A glutamate stands out on the helical face of the target, a stress-response A/B barrel domain-containing protein from Lachnospiraceae. Its charged side chain lies beside leucines and a glycine, so a binder meets polar and greasy surfaces close together. The binder here is a nanobody, and both chains are numbered sequentially. All structures and binding outcomes are computed, and none has been measured.

Target: MINHIVMWKLKDFAEGRTKDENIDLLINGYEELKKHIPQIKDAYIKKNIEPKDGNFDTILFTRFNNKEEMESYLNHPEHKKYSALCKKLREDRASVDFED

Starting nanobody: QVQLVESGGGLVQPGGSLRLSCAASGSLSSLNLVGWYRQAPGEQRESVASMLDGDITFYADSVKGRFTISRDNAKNTVALQMNSLKPEDTAVYYCHASKFLSSGNVDYWGQGTQVTVSS

Predicted starting complex, target first:
């Protein structure tokens, strides 16, 4: 299994919305995206309960059967649109990929 | 607070086209997700097409390449262009919108419009 983990730190205000409003948009938007990308075996997106120095605001866990399915997900047109939305809203991004 | 009213349904032959329209009584631009569901007799309601944040579109696999969702904020409408219709597309089509809130989403539904694809 391939695990793809992403964290975002969001701007305080972006696209006419507060940070909390943009977190809600990203979380619920990902749930909608998930319905349309069958390559995703497991995924969940969560908000940080209380941001501290060095913390990020959100985390996304995704799991795939193999690297080919992960690449298919990353290149999916709807995922690319979701990623473009994230880029407008975030000020920082961190990620790690690992195999188990 | 938001009322949705569908139009454009009807009877059409296989291979034909229909354009559904959904008019809103409130501002669609204030909503996070707009789209179309359908329900055939004896089946559960299923998502057909949706638009997130006015830009990101999603389609059911069964309609990709045949259906196109679009939004007109000036007219406060969302439309579904349905081409190459098949008997399997026969259903009641519902306009749907959602506002995302930390306390839970608020969903709005139209009353539905019948689409029948038959020879």
């Amino acid at each position: 299994m391939i695990n793809h983990i992403v964290m975002w730190k969001l701007k305080d205000f972006a696209e006419g919305r507060t940070k909390d409003e943009n977190i809600d948009l990203l979380i619920n938007g990902y749930e909608e995206l998930k319905k349309h990308i069958p390559q995703i075996k497991d995924a969940y997106i969560k908000k940080n309960i209380e941001p501290k120095d060095g913390n990020f605001d959100t985390i996304l866990f995704t799991r795939f059967n193999n690297k080919e399915e992960m690449e298919s997900y990353l290149n999916h047109p709807e995922h690319k649109k979701y990623s473009a939305l994230c880029k407008k809203l975030r000020e920082d991004r961190a990620s790690v990929d690992f195999e188990d | 607070q938001v009322q949705l009213v569908e139009s454009g349904g009807g009877l059409v032959q296989p291979g034909g086209s229909l354009r559904l329209s959904c008019a809103a009584s409130g501002s669609l631009s204030s909503l996070n997700l707009v789209g179309w569901y359908r329900q055939a007799p004896g089946e559960q309601r299923e998502s057909v097409a949706s638009m997130l944040d006015g830009d990101i579109t999603f389609y059911a696999d069964s309609v990709k390449g045949r259906f196109t969702i679009s939004r007109d904020n000036a007219k406060n409408t969302v439309a579904l262009q349905m081409n190459s219709l098949k008997p399997e597309d026969t259903a009641v089509y519902y306009c749907h919108a959602s506002k995302f809130l930390s306390s839970g989403n608020v969903d709005y539904w139209g009353q539905g419009t019948q689409v029948t694809v038959s020879s």

That glutamate is the target's Glu32. At the start, the nanobody's Ser50 hydrogen-bonds to it, while its Leu33 and Phe58 rest against it. Each step makes replacements in the template, the best nanobody so far, and compares the result with it.

## Step 1: positions 33 and 56

With p.Leu33Tyr + p.Ile56His, predicted affinity is far lower. In the template, Leu33 of CDR1 touches the target's Glu32, and Ile56 of CDR2 lies against the target's Lys81 and Leu85. The variant has no reliable pose, so its contacts are unknown. Either more polar ring may fit poorly where an aliphatic side chain sat.

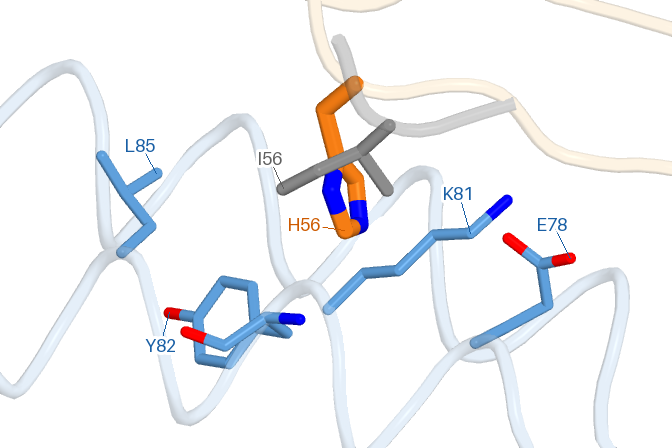
The p.Ile56His replacement near target Glu78, Lys81 and Leu85, with the old side chain gray, the new one orange and target residues blue. The close-ups each come from a single predicted structure, whose polar contacts are dashed; some don't hold up in repeat predictions, and the text doesn't count them.

## Step 2: positions 57 and 100

The pair p.Thr57Ser + p.Phe100Met underperforms in silico. In CDR2, Thr57's hydrogen bond to the target's Lys81 gives way to a backbone bond from Ser57 to the target's Glu78. In CDR3, Phe100 covers target Leu25 and Asn28, whereas Met100 keeps only Asn28. The binder's Tyr59 and Ser102 also lose backbone bonds, which new packing elsewhere apparently cannot offset.

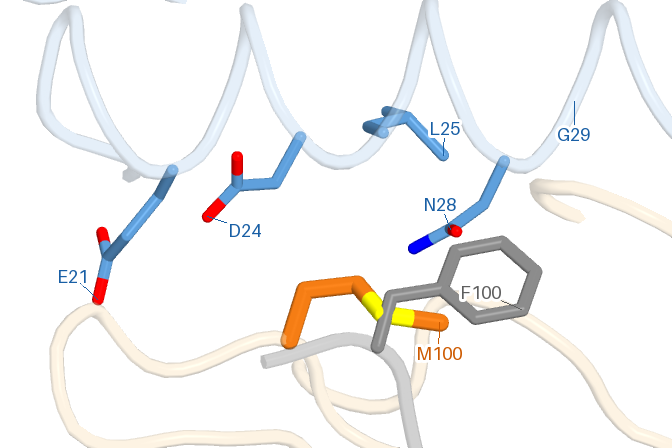
The p.Phe100Met replacement beside target Asp24, Leu25 and Asn28.

## Step 3: positions 56 and 100

The combination p.Ile56Val + p.Phe100His is predicted to boost binding. Val56, though smaller, retains contact with the target's Lys81 and Leu85. His100 leaves target Leu25 to lie against Asp24, Ile27 and Asn28, with a backbone hydrogen bond to the last. A polar ring plausibly suits this partly polar patch, though neither replacement is tested alone.

The binder's Asn32 now touches target Leu25 and Asn28, and framework Tyr37 bonds to target Glu32. Meanwhile, binder Ser102 and Asn105 lose their bonds to target Asp24 and Asn28, respectively. This variant becomes the template.

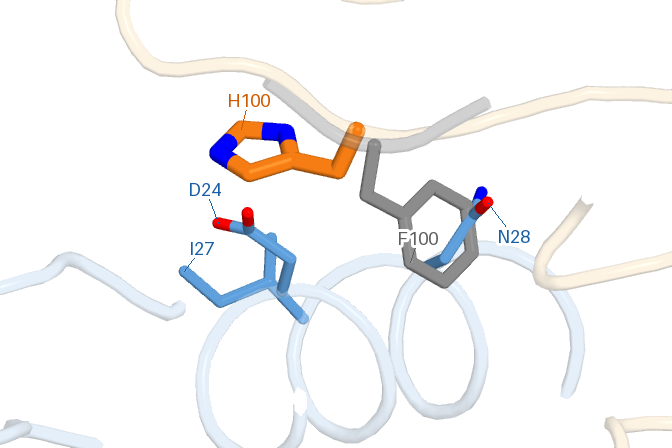
The p.Phe100His replacement near target Asp24, Ile27 and Asn28, with the old binder laid onto the new pose.

## Step 4: positions 58 and 105

Predicted affinity is higher with p.Phe58Leu + p.Asn105Leu. In CDR2, Phe58 spans the target's Glu32, Leu33, His36 and Glu78, while Leu58 keeps just Glu32 and Leu33. In CDR3, Asn105 hydrogen-bonds to the target's Glu31, whereas Leu105 nestles against Asn28 and Glu31. Even polar residues offer carbon atoms for a leucine to cover.

The binder also gains hydrogen bonds from its Lys99 backbone to target Asn28 and from His100 to target Asp24. The pair may let CDR3 seat more snugly, and both replacements are carried forward.

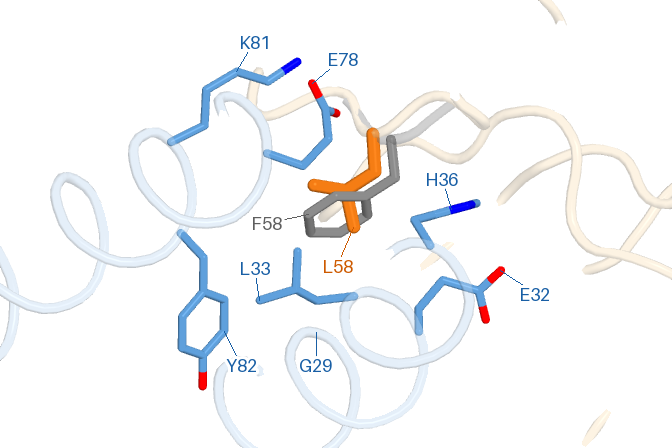
The p.Phe58Leu replacement among target Glu32, Leu33, His36 and Glu78.

## Step 5: positions 52 and 58

By the score, p.Leu52Trp + p.Leu58Gln is far inferior. The template's Leu52, in CDR2, rests on the target's Leu25 and Gly29, and its Leu58 on target Glu32 and Leu33. No dependable complex emerges for the variant. Tryptophan may be too large to approach the helix at the glycine, and glutamine is a poorer partner for the target's leucine.

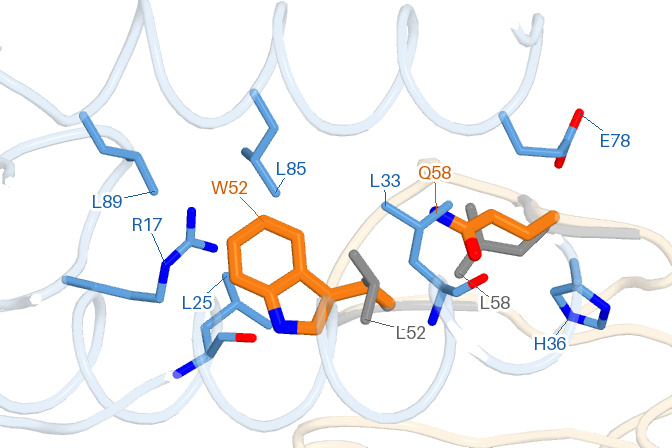
The p.Leu52Trp + p.Leu58Gln variant laid onto the earlier pose, near target Leu25, Leu33 and His36.

## Step 6: positions 50 and 100

A large drop in predicted affinity follows p.Ser50Thr + p.His100Phe. The nanobody docks differently: Thr50 in CDR2 bonds to the target's Arg17, where Ser50 bonded to Glu32, and Phe100 lands on target Lys81 and Leu85, where His100 met Asp24 and Ile27. Phenylalanine served at 100 in the starting design, but it cannot make histidine's side-chain hydrogen bonds, which may matter in this template.

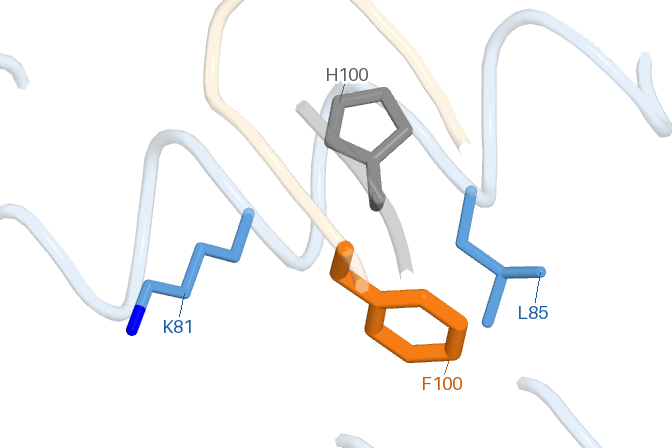
The p.His100Phe replacement near target Lys81 and Leu85, with the old binder laid onto the new pose.

## Step 7: positions 59 and 105

The variant p.Tyr59Trp + p.Leu105Arg underperforms badly in silico. Trp59 in CDR2 preserves tyrosine's backbone bond to the target's Glu78 and adds one to His36. Arg105 replaces leucine's packing on target Glu31 with hydrogen bonds to Asn28 and a salt bridge to Glu32. However, it brings positive charge near the target's Lys35, and the binder's Lys99 loses its backbone bond. Repulsion and the cost of stripping water from arginine may outweigh the new bonds.

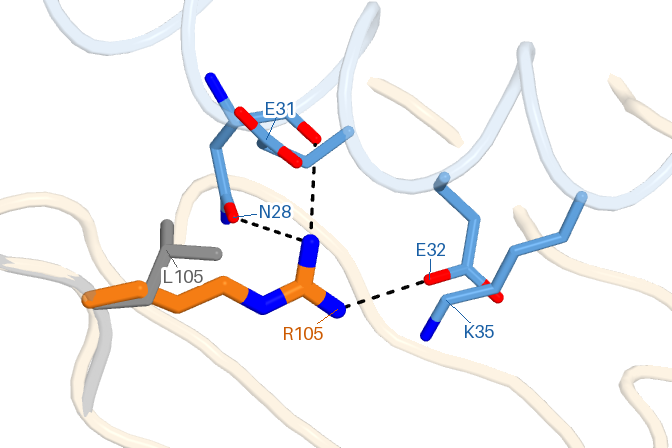
The p.Leu105Arg replacement among target Asn28, Glu31, Glu32 and Lys35.

## Step 8: positions 58 and 105

Introducing p.Leu58Glu + p.Leu105Thr is predicted to diminish binding sharply. The model cannot place this variant with confidence. Glutamate would put a negative charge where Leu58 touches the target's acidic Glu32, and threonine may be too short to cover target Asn28 and Glu31 as Leu105 does.

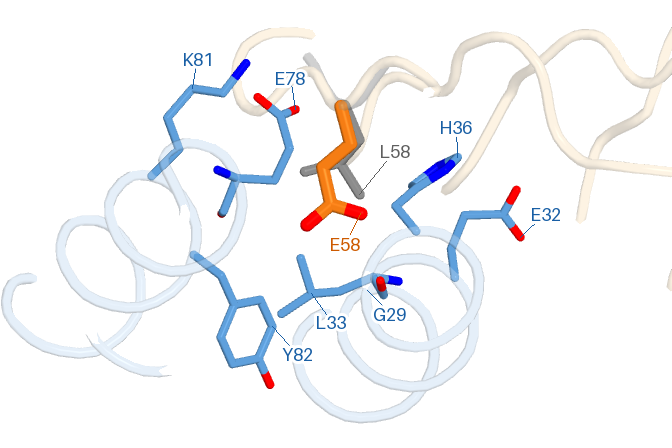
The p.Leu58Glu replacement laid onto the earlier pose, near target Glu32, Leu33 and Glu78.

## Step 9: positions 52 and 105

For p.Leu52Gly + p.Leu105Phe, predicted affinity is much lower. The pose is uncertain, leaving only the old contacts as a guide. Glycine removes the side chain that covers the target's Leu25 and Gly29, while a rigid phenyl ring may not follow target Asn28 and Glu31 as leucine does.

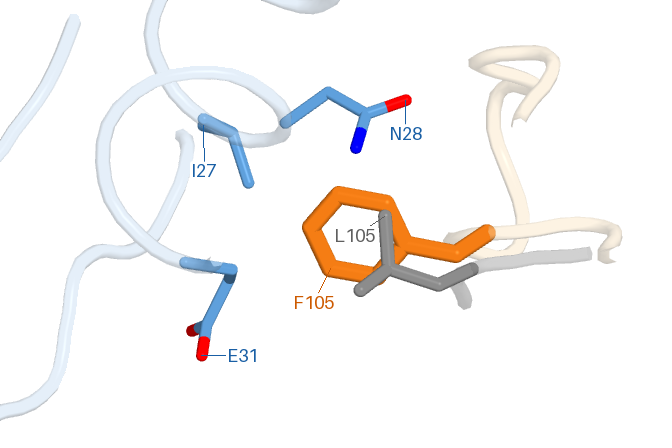
The p.Leu105Phe replacement laid onto the earlier pose, beside target Ile27, Asn28 and Glu31.

## Step 10: positions 52 and 56

The score rates p.Leu52Tyr + p.Val56Gln as greatly inferior. Again no trustworthy pose appears. The template's Leu52 and Val56 meet the target's Leu25 and Leu85, respectively, and both new side chains bring polar groups to these greasy spots. Larger and smaller residues have now fared poorly at 52, suggesting a close fit, although each came with a second replacement.

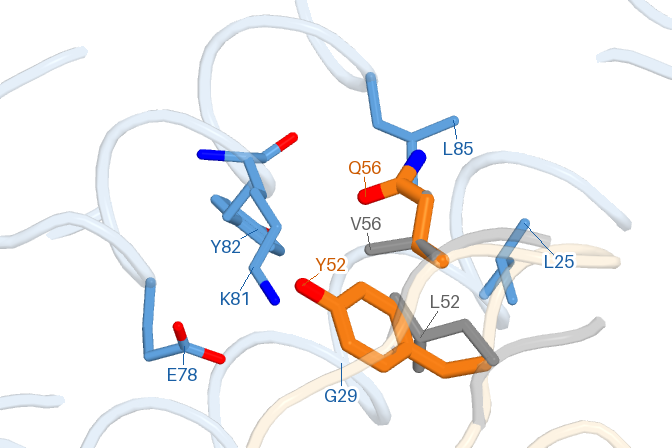
The p.Leu52Tyr + p.Val56Gln variant laid onto the earlier pose, near target Leu25, Gly29 and Leu85.

## Step 11: positions 50 and 105

Together, p.Ser50Thr + p.Leu105His underperform in silico. Thr50 keeps serine's hydrogen bond and packing with the target's Glu32, so threonine can fit here. His105 bonds to target Asn28 but gives up leucine's packing on Asn28 and Glu31. Despite some new contacts, binder Leu52 slips off target Leu25, binder Leu58 shifts from target Glu32 to Glu78, and binder Lys99 loses its backbone bond. As in step 7, polar bonding at 105 seems a poor exchange for nonpolar cover.

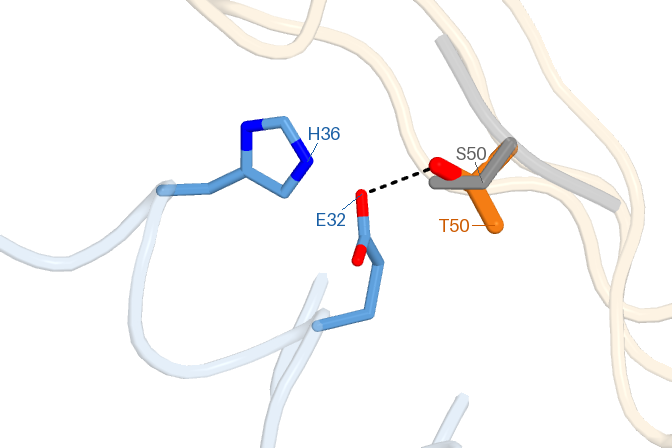
The p.Ser50Thr replacement beside target Glu32 and His36.

## Step 12: positions 98 and 100

Predicted affinity is far lower with p.Ser98Arg + p.His100Phe. In the template's CDR3, Ser98 hydrogen-bonds to the target's Asn28 and His100 to its Asp24. The variant finds no convincing pose. Arginine may overfill the serine's space, and phenylalanine again removes the polar ring.

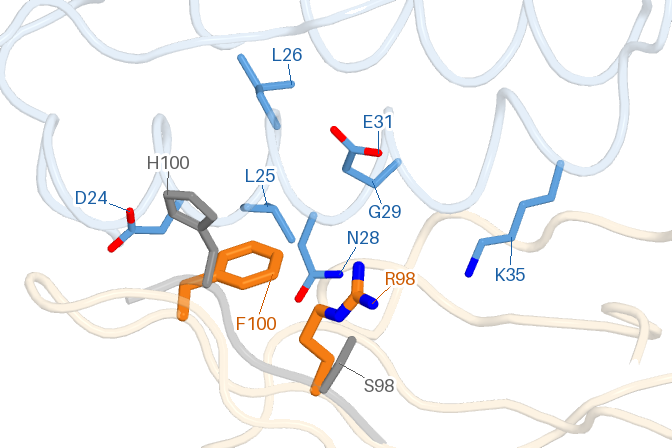
The p.Ser98Arg + p.His100Phe variant laid onto the earlier pose, near target Asp24, Asn28 and Glu31.

## Step 13: positions 59 and 98

The pair p.Tyr59Phe + p.Ser98Phe is predicted to diminish binding greatly. Phe59 only grazes the target's His36 and Glu78, without Tyr59's backbone bond to Glu78. Phe98 merely brushes target Asn28, to which Ser98 bonded. The binder's Asn32 and Lys99 also lose their hold on Asn28, although its leucines gain some packing. The bulky ring at 98 may be pushing these neighbours away.

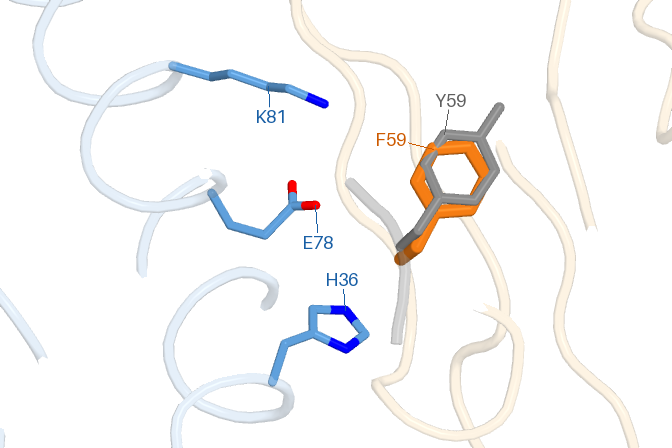
The p.Tyr59Phe replacement near target His36, Glu78 and Lys81.

## Step 14: positions 31 and 101

With p.Leu31Met + p.Leu101Asn, the nanobody outperforms the template in silico. Neither leucine has a steady target contact. Met31 in CDR1 has none either, and Asn101 in CDR3 only skims the target's Asp24. The binder's Leu33 gains packing on target Asn28, but it also does so in steps 11 and 13, so the contacts do not explain the improvement. Both replacements enter the template.

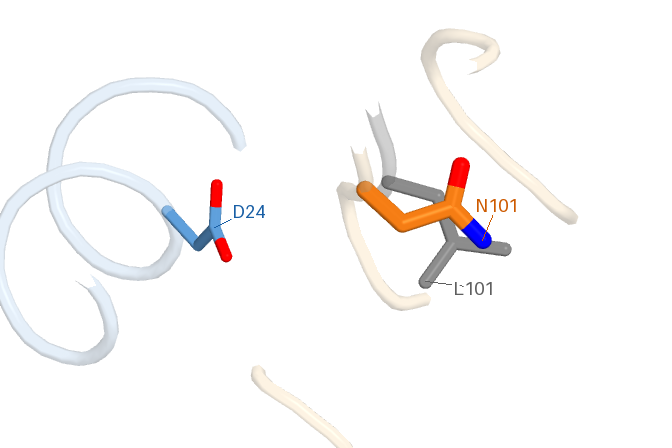
The p.Leu101Asn replacement near target Asp24.

## Step 15: positions 33 and 50

The variant p.Leu33Tyr + p.Ser50Thr is far inferior by the score. The template's Leu33 now lies against the target's Asn28 and Glu32, and its Ser50 bonds to Glu32. The variant cannot be placed reliably. Threonine kept that bond in step 11, whereas tyrosine at 33 also accompanied an uncertain pose in step 1, making its bulk the likelier problem.

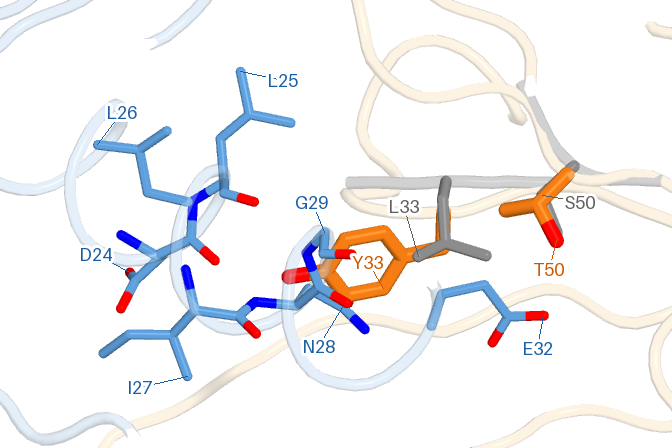
The p.Leu33Tyr + p.Ser50Thr variant laid onto the earlier pose, near target Asn28, Gly29 and Glu32.

## Step 16: positions 59 and 100

Predicted affinity falls steeply with p.Tyr59Glu + p.His100Tyr. No credible pose results. Glutamate would add negative charge where Tyr59's backbone bonds to the target's acidic Glu78. Tyrosine at 100 can donate a hydrogen bond, but its longer reach may not match histidine's fit against target Asp24 and Ile27.

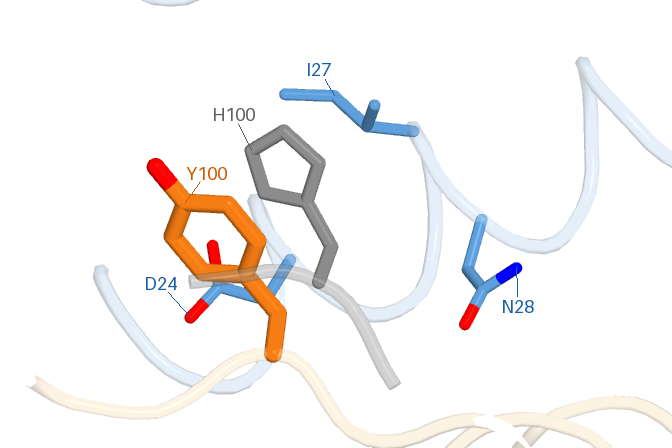
The p.His100Tyr replacement laid onto the earlier pose, beside target Asp24, Ile27 and Asn28.

## Step 17: positions 53 and 98

The combination p.Asp53Tyr + p.Ser98Asp is predicted to diminish binding. Asp53 in CDR2 forms a salt bridge with the target's Arg17, and Ser98 bonds to target Asn28. The variant docks another way, with Tyr53 against target Gly29 and Glu32 and Asp98 lacking a steady partner. Either lost polar link may help set the nanobody's orientation.

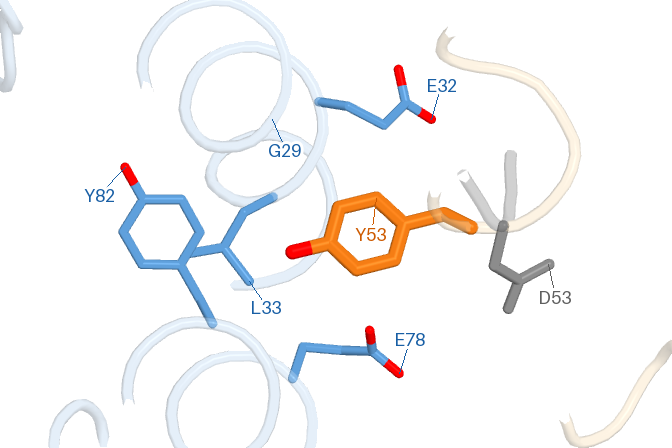
The p.Asp53Tyr replacement near target Gly29 and Glu32, with the old binder laid onto the new pose.

## Step 18: positions 58 and 98

In silico, p.Leu58Tyr + p.Ser98Tyr underperforms by a wide margin. The pose changes: Tyr58 meets the target's Asn75, His76 and Pro77, where Leu58 met Glu32 and Leu33, and Tyr98 lies on target Lys81, where Ser98 bonded to Asn28. The original pose accommodated phenylalanine at 58, so crowding at 98 seems the likelier cause, though it is not isolated.

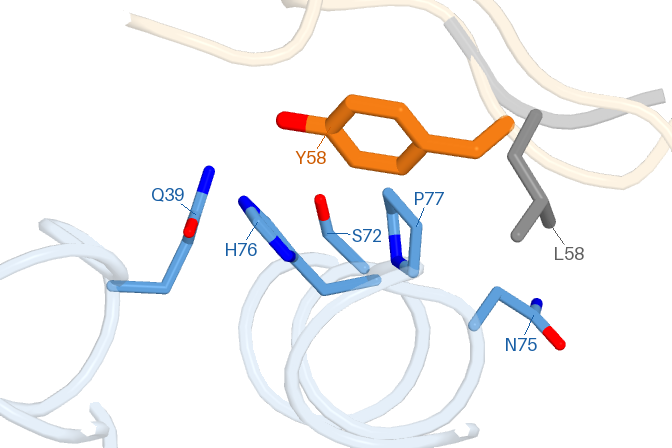
The p.Leu58Tyr replacement near target Asn75, His76 and Pro77, with the old binder laid onto the new pose.

## What the target asks of a binder

The best design is the template from step 14, carrying p.Leu31Met + p.Ile56Val + p.Phe58Leu + p.His100 in place of Phe100, along with p.Leu101Asn + p.Asn105Leu. Its predicted affinity is far higher than that of the starting nanobody, and its interface is modelled with confidence.

Final nanobody: QVQLVESGGGLVQPGGSLRLSCAASGSLSSMNLVGWYRQAPGEQRESVASMLDGDVTLYADSVKGRFTISRDNAKNTVALQMNSLKPEDTAVYYCHASKHNSSGLVDYWGQGTQVTVSS

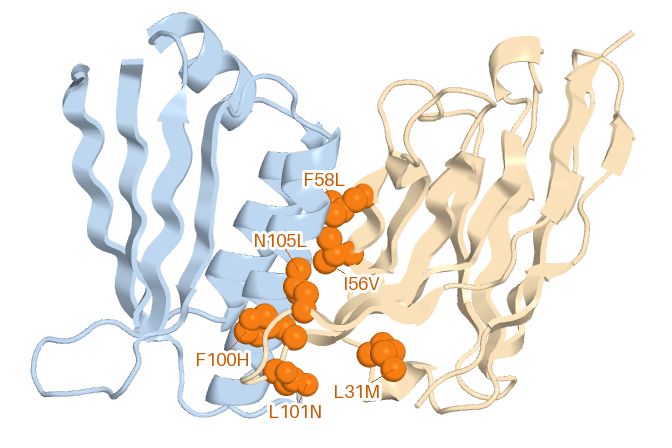
The whole final complex, with the target pale blue, the binder pale orange and side chains that differ from the start as orange spheres.

The predictions favor a binder that surrounds the target's Glu32 and Asn28 with both hydrogen bonds and close packing. Glu32 takes bonds from the binder's Ser50 and its framework Tyr37 and Ser47, with binder Leu33 and Leu58 alongside. Asn28 bonds to the binder's Ser98 and Lys99 backbone, and is covered by its Asn32, Leu33 and Leu105. Toward the edges, binder His100 pairs with target Asp24, binder Asp53 with target Arg17, and framework Lys64 with target Glu78.

Because replacements came in pairs, preferences at single positions remain inferences. The predictions favor moderate aliphatic side chains at binder positions 33, 52, 56, 58 and 105, with Leu52 over target Leu25 and Gly29 and Val56 against target Leu85. They also favor serine at 50 and 98, aspartate at 53, tyrosine at 59 and histidine at 100. They weigh against large rings at 33, 52 and 98, acids facing the target's Glu32 or Glu78, positive charge beside its Lys35, and trading the leucine at 105 for extra polar bonds.